The target was the FAD assembly factor SdhE from an unclassified gammaproteobacterium, or possibly one domain of that protein. The binding site spanned its C-terminal helical region and neighbouring loops, and the binder was an antibody Fv.

Target sequence: MEENNLKKLRWACRRGMLELDVLLGNFLKGGYPQLTEVHQKQFSRLLTFPDPVLLAWLLGKETPVEAEMAHMVDLIRRHASHSR

Starting Fv: VH: EVQLQESGPSLVKPSQTLSLTCSVTGDSVSSDEWSWIRKFPGNKLEYMGYIYLTGKTYYHPSLKSRISITRDTSKNQYYLQLNSVTTEDTATYYCASDLFKVWGAGTTVTVSS VL: DIVLTQSPATLSVTPGDSVSLSCRASQSVNKNLHWYQQKSHESPRLLIKYASTLASGIPSRFSGSGSGTDFTLSINSVETEDFGMYFCQQTRDLPYTFGGGTKLEIK

A model of the two together, with the target as the first chain:
Amino acid sequence: MEENNLKKLRWACRRGMLELDVLLGNFLKGGYPQLTEVHQKQFSRLLTFPDPVLLAWLLGKETPVEAEMAHMVDLIRRHASHSR
Amino acid sequence: EVQLQESGPSLVKPSQTLSLTCSVTGDSVSSDEWSWIRKFPGNKLEYMGYIYLTGKTYYHPSLKSRISITRDTSKNQYYLQLNSVTTEDTATYYCASDLFKVWGAGTTVTVSS
Amino acid sequence: DIVLTQSPATLSVTPGDSVSLSCRASQSVNKNLHWYQQKSHESPRLLIKYASTLASGIPSRFSGSGSGTDFTLSINSVETEDFGMYFCQQTRDLPYTFGGGTKLEIK
Repeated sequence: MEENNLKKLRWACRRGMLELDVLLGNFLKGGYPQLTEVHQKQFSRLLTFPDPVLLAWLLGKETPVEAEMAHMVDLIRRHASHSR
Repeated sequence: EVQLQESGPSLVKPSQTLSLTCSVTGDSVSSDEWSWIRKFPGNKLEYMGYIYLTGKTYYHPSLKSRISITRDTSKNQYYLQLNSVTTEDTATYYCASDLFKVWGAGTTVTVSS
Repeated sequence: DIVLTQSPATLSVTPGDSVSLSCRASQSVNKNLHWYQQKSHESPRLLIKYASTLASGIPSRFSGSGSGTDFTLSINSVETEDFGMYFCQQTRDLPYTFGGGTKLEIK
């Protein structure tokens, strides 16, 4: 069950855009396993947004209106800053 | 409901190392960005740094040579170490959750001979 | 570093008055701006997160607005328990920074 869900998440993180694929994939490997169930569900929900929206958020051009998505974006952006 | 509690000495002599503990309940110390913040006399707040989900850290550039933030996931605690303190480090020190934006009660540390 | 400037420094009001507190950022912080209340000898208490989202357990007389560089915390019909210090914080860029605070006091 968990491996099937992780397989779905890996597929959902592959957007076909280099920058998104790196940002989302790196977070799925290093950050996601540390999250609580609640926050893991928020990451899954983040992945349902369109690529242009995700790119604008993850590059810091915009902040999500919804606070839970804003926090998830902040975590992914901080993860990326540690990876250089 | 996430709760945080600071502990450590209230008095430290100049040139010594200030060491504080933050005990976390209601969430895992590895599931958030966990911060140290201090409030100087005169109500000025300074963000000192954090320890991230992966254990990676960020430190304020002005403190980078003297600060260390670590954690112990088995005790659900994280720590502040500030080396070579001076009287200018006298402040109330808070630990805080970045996700929930919840602060501990704070612990006042005076640096004096 | 992003500087947050809060005004006024002190606001003297009578309970029942409605007030607005300003926080201005030296550069855009999008909606990554949060408001805290701190009373004497207490830790800061979250009021508003991400500019406009009311924190759990906070009375609806508190509200927040703004994005980018200009932000407002509003209190409708101030109650005696509301007196104290108010701080804004930005979390868009490291280092995270705080405003200098606004003291809300009884007239």

All structures and binding effects were computed, not measured. Numbering is sequential along each chain rather than by an antibody scheme. Binder residues are marked heavy or light, and unmarked residues belong to the target. Each mutant was built on and compared with the reference, the best design up to that point.

## Mutant 1

All told, the heavy D32Y + light N30E + light Y50L mutant was predicted to bind far more weakly than the starting design. It had no reliable pose. Light N30 had hydrogen-bonded to T63 and the G60 backbone, and light Y50 to D74, while heavy D32 had only grazed H71. Losing those bonds was a plausible cause, although the mutations were not separated.

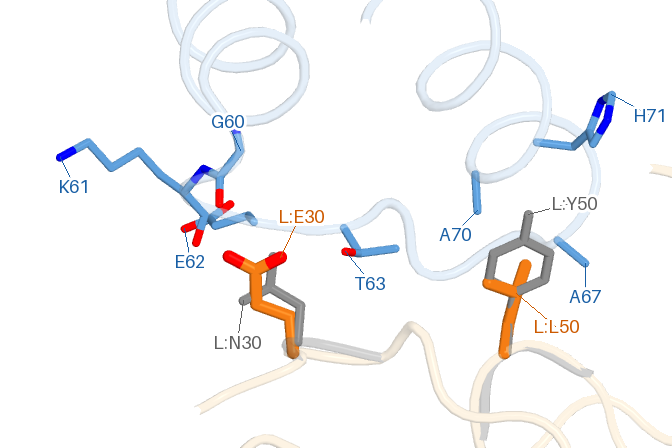
Light Y50L and light N30E overlaid on the reference pose near target G60, T63, A67 and A70, with old side chains gray, new ones orange and target residues blue. Only one of the repeated predictions is pictured each time, with dashes for its possible hydrogen bonds; the description keeps to bonds found in a majority of the models.

## Mutant 2

When light K31L was introduced, predicted binding improved. The lysine in CDR-L1 had packed against T63 alone, whereas leucine also reached V65. A branched nonpolar side chain probably suited this threonine and valine patch better than a charged one. The mutant became the reference.

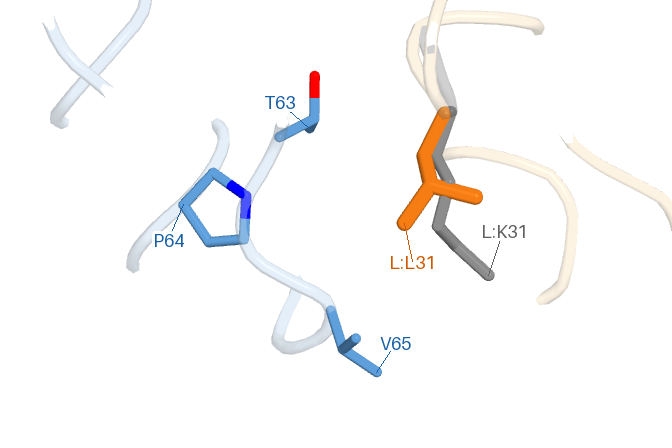
Light K31L beside target T63, P64 and V65.

## Mutant 3

The heavy E33I + heavy Y52F + light R92Y mutant was kept as the new reference, with better predicted binding. Heavy E33 had scarcely reached R78, but isoleucine packed against both L75 and R78. Heavy F52 gave up a hydrogen bond to the L75 backbone and instead packed on that residue, retaining R78, H79 and H82. Light Y92 preserved the G60 backbone bond, added packing there and removed a positive charge near R77. Added nonpolar contact and reduced repulsion could both have contributed.

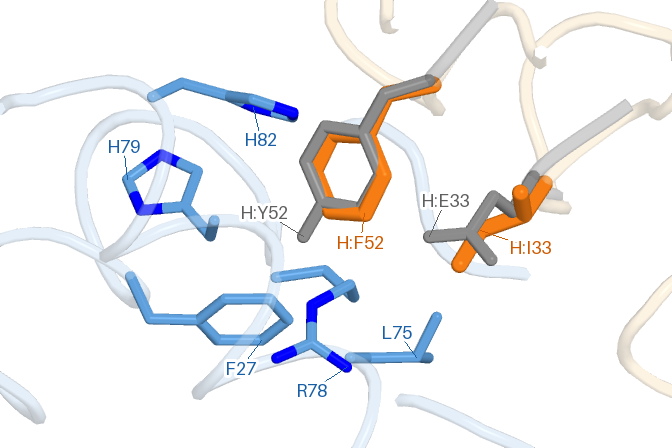
Heavy Y52F and heavy E33I with target L75, R78, H79 and H82.

## Mutant 4

Against the target, the heavy S31T + heavy K56N + heavy L99D form was predicted to perform worse than the reference. Contacts at heavy positions 31 and 56 were unchanged, but heavy D99 found no stable partner where leucine had packed against H39 and H71. Heavy D98 gained a hydrogen bond to H71 and a salt bridge with R78, yet came close to the like-charged D74. Light N32 and light Y50 both lost their bonds to D74, and heavy I33 lost R78, which together may have outweighed the gains.

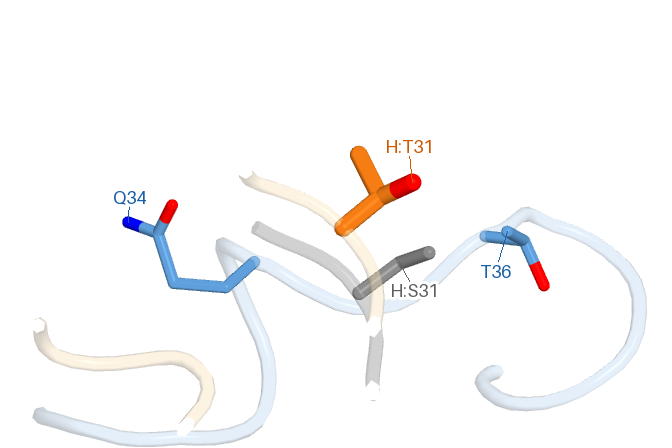
Heavy S31T near target Q34 and T36.

## Mutant 5

Overall, the heavy S31T + heavy T54S + heavy K56N mutant bound far more weakly in the prediction. Heavy T31 gained packing on T36, heavy position 54 stayed peripheral, and heavy N56 still lay against H82. Heavy L53 lost L35 and light Y50 lost H71, but these modest changes did not explain so large a decline.

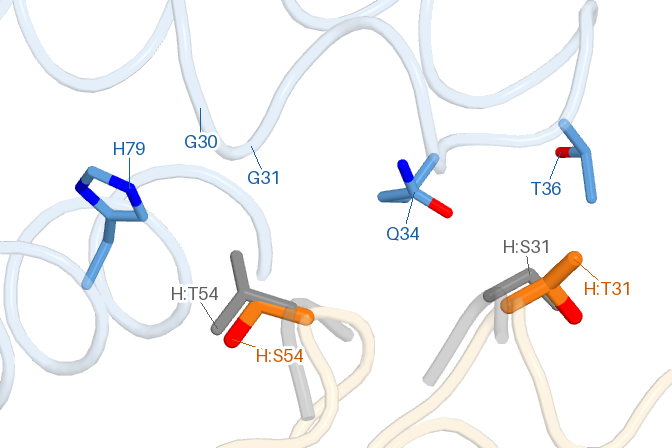
Heavy S31T and heavy T54S near target G30, Q34, T36 and H79.

## Mutant 6

With heavy S31T + heavy D98E + heavy L99D in place, predicted binding improved, and this became the reference. Heavy T31 packed against T36, while heavy E98, like the aspartate before it, only brushed H71. In CDR-H3, heavy D99 retained the leucine's packing on H39 and H71 and added a hydrogen bond to H39. Heavy D32 also gained a bond to H71 and contact with L75.

Carboxylates can accept hydrogen bonds from histidines, which may explain the benefit. However, mutant 4 shared heavy S31T and heavy L99D, so any advantage apparently depended on keeping heavy K56, adding heavy D98E, or both.

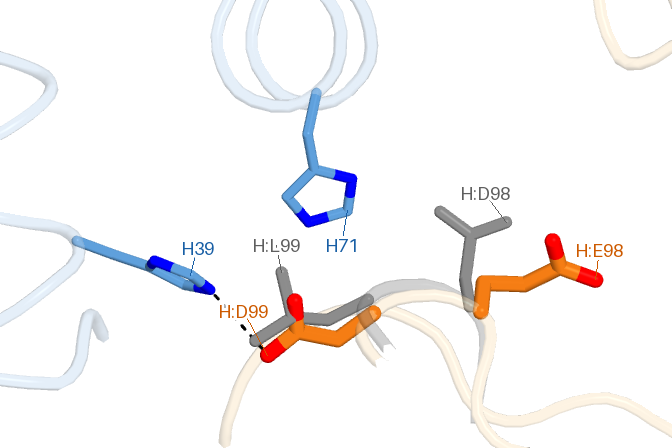
Heavy L99D and heavy D98E with target H39 and H71.

## Mutant 7

The heavy Y50Q + heavy T54S + light Y50E mutant was dropped, with far worse predicted binding and no dependable pose. Heavy T54 had been marginal, but heavy Y50 had packed against R78 and hydrogen-bonded to H82, and light Y50 had covered A67 and A70. Both rings were removed, and the new glutamate may also have been repelled by D74.

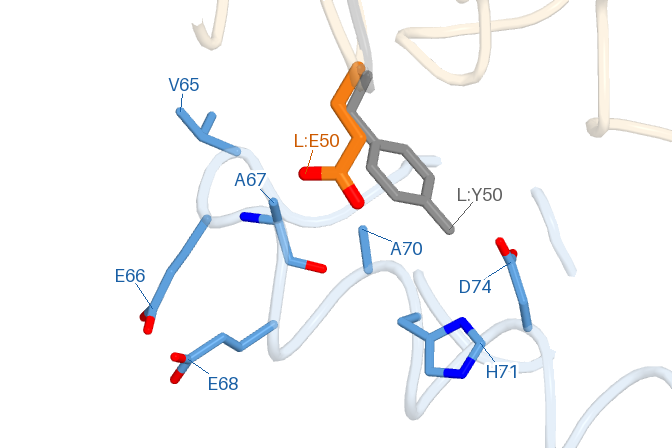
Light Y50E overlaid on the reference pose near target A67, A70 and D74.

## Mutant 8

The light Y50M form performed far worse than the reference in the model and yielded no reliable pose. Methionine is hydrophobic, but it lacks both the flat ring that lay over A67 and A70 and the hydroxyl that bonded to D74. This single change suggested that loss of the CDR-L2 tyrosine could have sufficed to impair mutants 1 and 7.

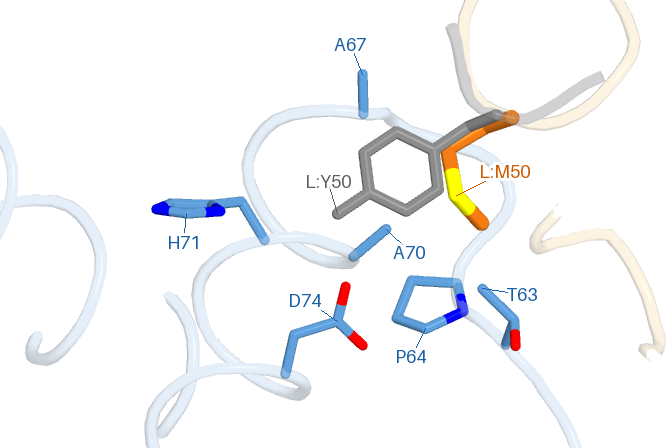
Light Y50M placed on the reference pose beside target A67, A70, H71 and D74.

## Mutant 9

Taken together, heavy K56E + heavy E98Y + light Y96Q gave far weaker predicted binding. No pose could be assigned with confidence. Heavy K56 had packed against H82, whereas heavy E98 and light Y96 had only grazed H71 and R78, respectively. These sparse contacts did not single out a cause.

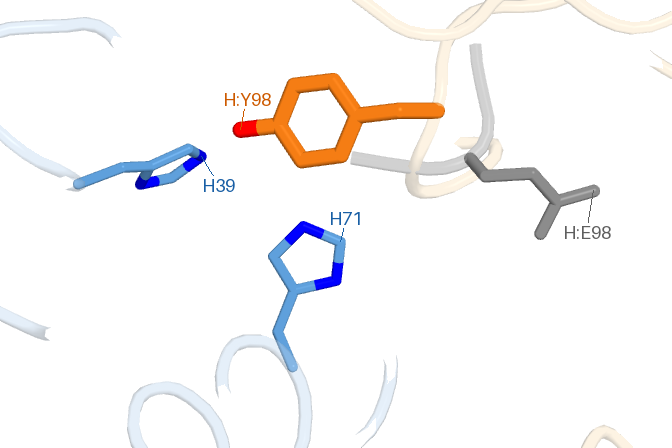
Heavy E98Y overlaid on the reference pose near target H39 and H71.

## Mutant 10

When light Y96F was introduced, predicted binding declined sharply and the pose became uncertain. The mutation removed only a hydroxyl from a CDR-L3 residue that hardly met R78, so target contacts did not explain the result. The hydroxyl may have supported the binder's own loop structure.

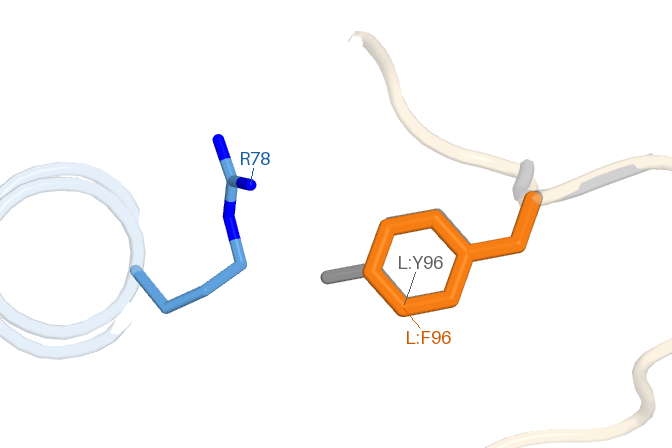
Light Y96F placed on the reference pose near target R78.

## Mutant 11

The heavy L53G + heavy D99E + light Y96E mutant was rejected, as its predicted binding was far worse. Heavy E99 preserved the aspartate's contacts, and both light E96 and heavy E98 formed salt bridges with R78. However, glycine gave up the packing of heavy L53 on G31 and Q34, heavy D32 lost L75, and heavy F52 lost H82. The new charge pairs apparently could not offset the lost packing or the removal of light Y96.

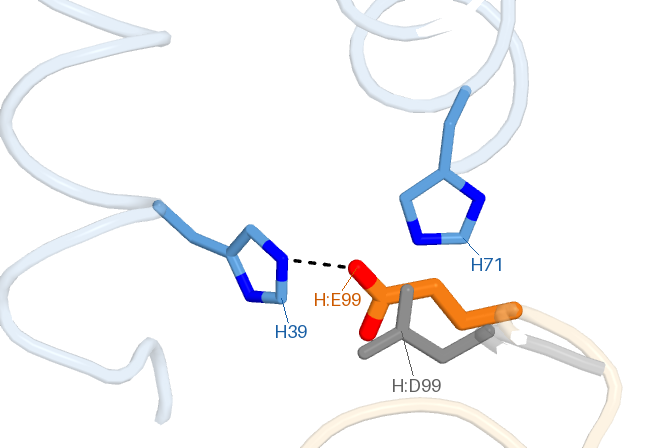
Heavy D99E with target H39 and H71.

## Mutant 12

The heavy D32N + heavy F52L + heavy D99G form was computed to perform far worse than the reference, with no credible pose. It removed both carboxylates that had engaged H39 and H71, along with the ring that had packed against L75, R78, H79 and H82. Either loss could have been responsible.

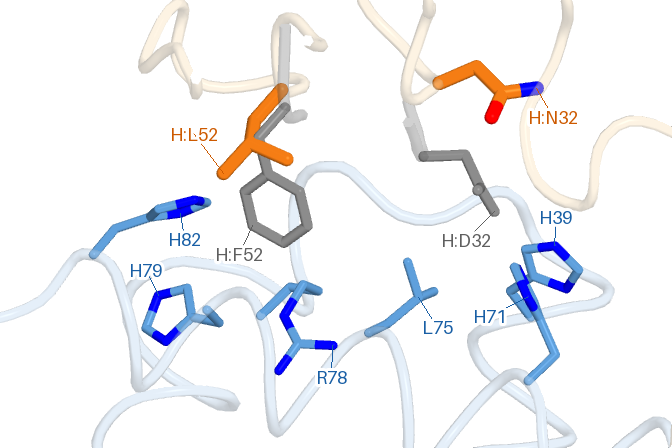
Heavy F52L and heavy D32N overlaid on the reference pose with target H39, H71, L75, R78 and H82.

## Mutant 13

All told, the heavy K56N + heavy D99L + light L31K mutant was expected to bind far more weakly. Light K31 no longer reached V65, consistent with mutant 2. Heavy L99 packed against H71 and L75 but lost H39, and heavy D32 lost its bond to H71 and its contact with L75. Heavy N56 still touched H82. Every mutant replacing heavy K56 had fared worse, though none changed it alone.

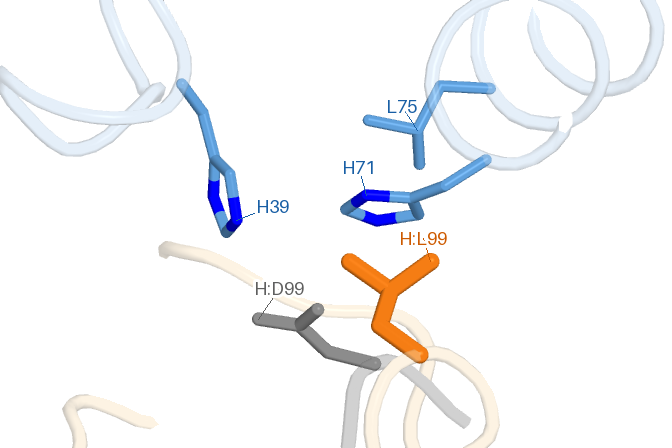
Heavy D99L with target H39, H71 and L75.

## Mutant 14

On introduction of heavy Y50E, predicted binding fell steeply. The glutamate kept the hydrogen bond to H82 and exchanged packing on R78 for a salt bridge. Despite some new contacts elsewhere, heavy T31 lost T36, and heavy D32 lost its H71 bond and L75 packing. The ring therefore seemed to help seat the heavy chain in a way that a charge pair could not.

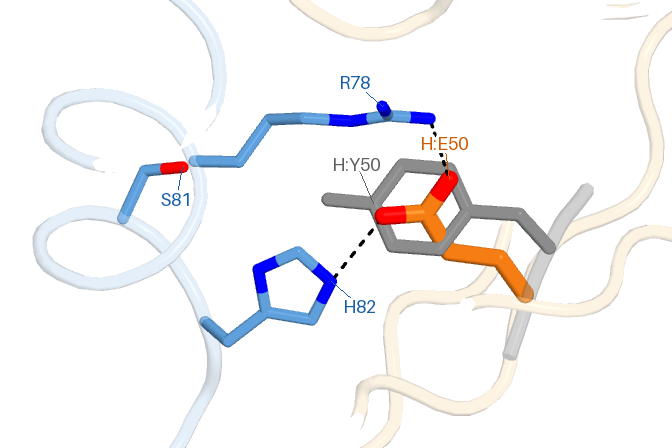
Heavy Y50E with target R78, S81 and H82.

## Mutant 15

The heavy Y50R mutant was discarded, with far worse predicted binding and no reliable pose. Arginine would have put a positive charge beside R78, where the tyrosine had packed. Because glutamate had also scored poorly, loss of the tyrosine was a likelier common cause than charge alone.

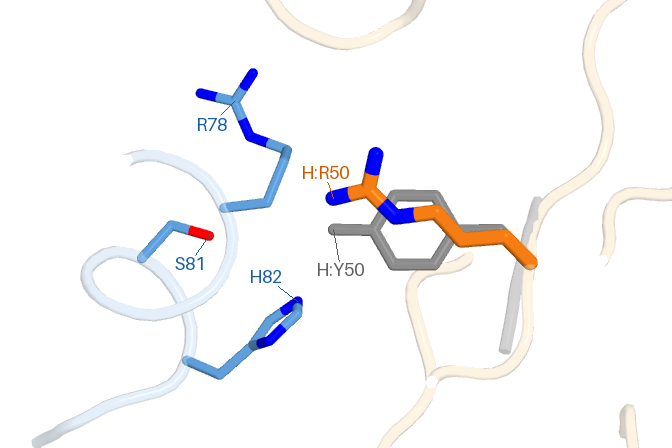
Heavy Y50R placed on the reference pose beside target R78, S81 and H82.

## Mutant 16

Against the target, the heavy Y50V + heavy F52Y + heavy L53I form was predicted to perform far worse than the reference. Its pose was unresolved. Heavy Y52 had been compatible with the starting pose, and heavy L53I was a conservative change next to G31 and Q34. Valine at heavy position 50, short and unable to bond to H82, was the most plausible cause, though it was not isolated.

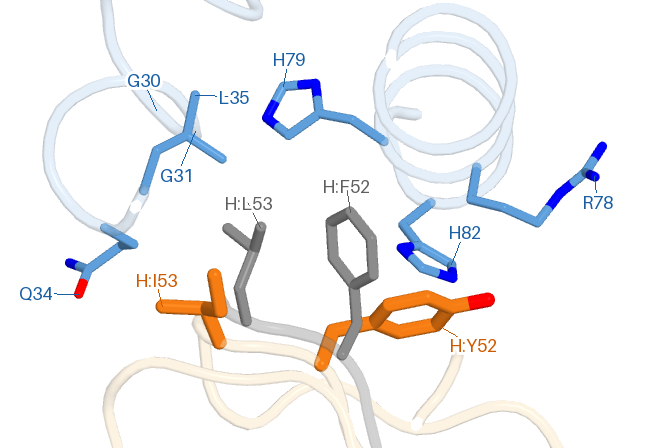
Heavy F52Y and heavy L53I overlaid on the reference pose near target G31, Q34, R78, H79 and H82.

## Mutant 17

Overall, the heavy D27E + heavy Y50M + heavy D99P mutant bound far more weakly in the model, without a dependable pose. Heavy D27 had only skirted T36. The other mutations removed the tyrosine facing R78 and H82 and the carboxylate bonded to H39, and proline may also have distorted CDR-H3.

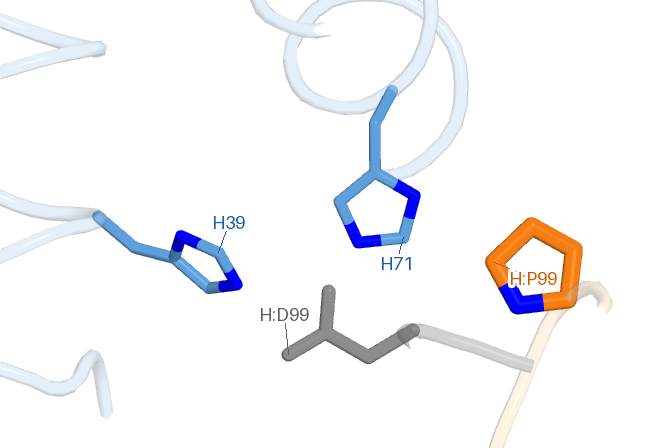
Heavy D99P placed on the reference pose near target H39 and H71.

## Mutant 18

When light Y50I was introduced, predicted binding declined markedly, and no reliable pose emerged. Like leucine and methionine, isoleucine offered nonpolar bulk for A67 and A70 but no hydrogen bond to D74. Hydrophobicity alone appeared insufficient here.

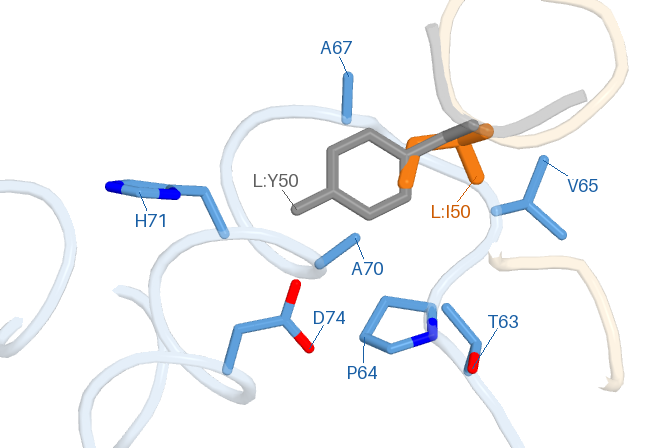
Light Y50I overlaid on the reference pose beside target A67, A70, H71 and D74.

## Final design and target preferences

The best design was mutant 6, which had a confidently modelled interface and far better predicted binding than the starting Fv. It carried heavy S31T + E33I + Y52F + D98E + L99D and light K31L + R92Y.

Final Fv: VH: EVQLQESGPSLVKPSQTLSLTCSVTGDSVSTDIWSWIRKFPGNKLEYMGYIFLTGKTYYHPSLKSRISITRDTSKNQYYLQLNSVTTEDTATYYCASEDFKVWGAGTTVTVSS VL: DIVLTQSPATLSVTPGDSVSLSCRASQSVNLNLHWYQQKSHESPRLLIKYASTLASGIPSRFSGSGSGTDFTLSINSVETEDFGMYFCQQTYDLPYTFGGGTKLEIK

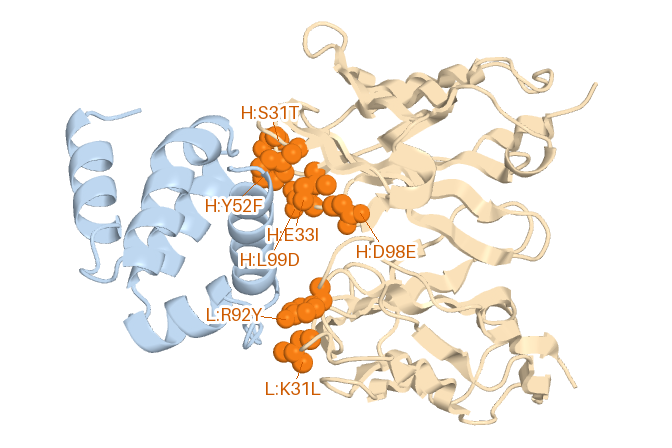
The final complex, with the target pale blue, the binder pale orange and side chains that differ from the start shown as orange spheres.

The predictions favored an interface anchored by two tyrosines that both packed and hydrogen-bonded: heavy Y50 against R78 and H82, and light Y50 against A67, A70 and D74. Light N30 and light N32 supplied further bonds to G60, T63 and D74. Nonpolar side chains suited the patches around T63 and V65 (light L31) and L75 and R78 (heavy I33 and heavy F52). Light Y92 offered an uncharged partner for G60, while heavy D32 and heavy D99 provided acceptors for H39 and H71. Among the retained mutations, only light K31L was tested alone.

The predictions disfavored replacing either anchor tyrosine, trading packing for salt bridges to R78, or altering light Y96 despite its slight contact. More tentatively, they favored keeping heavy K56 and heavy L53 and avoiding like charges near D74 and R77.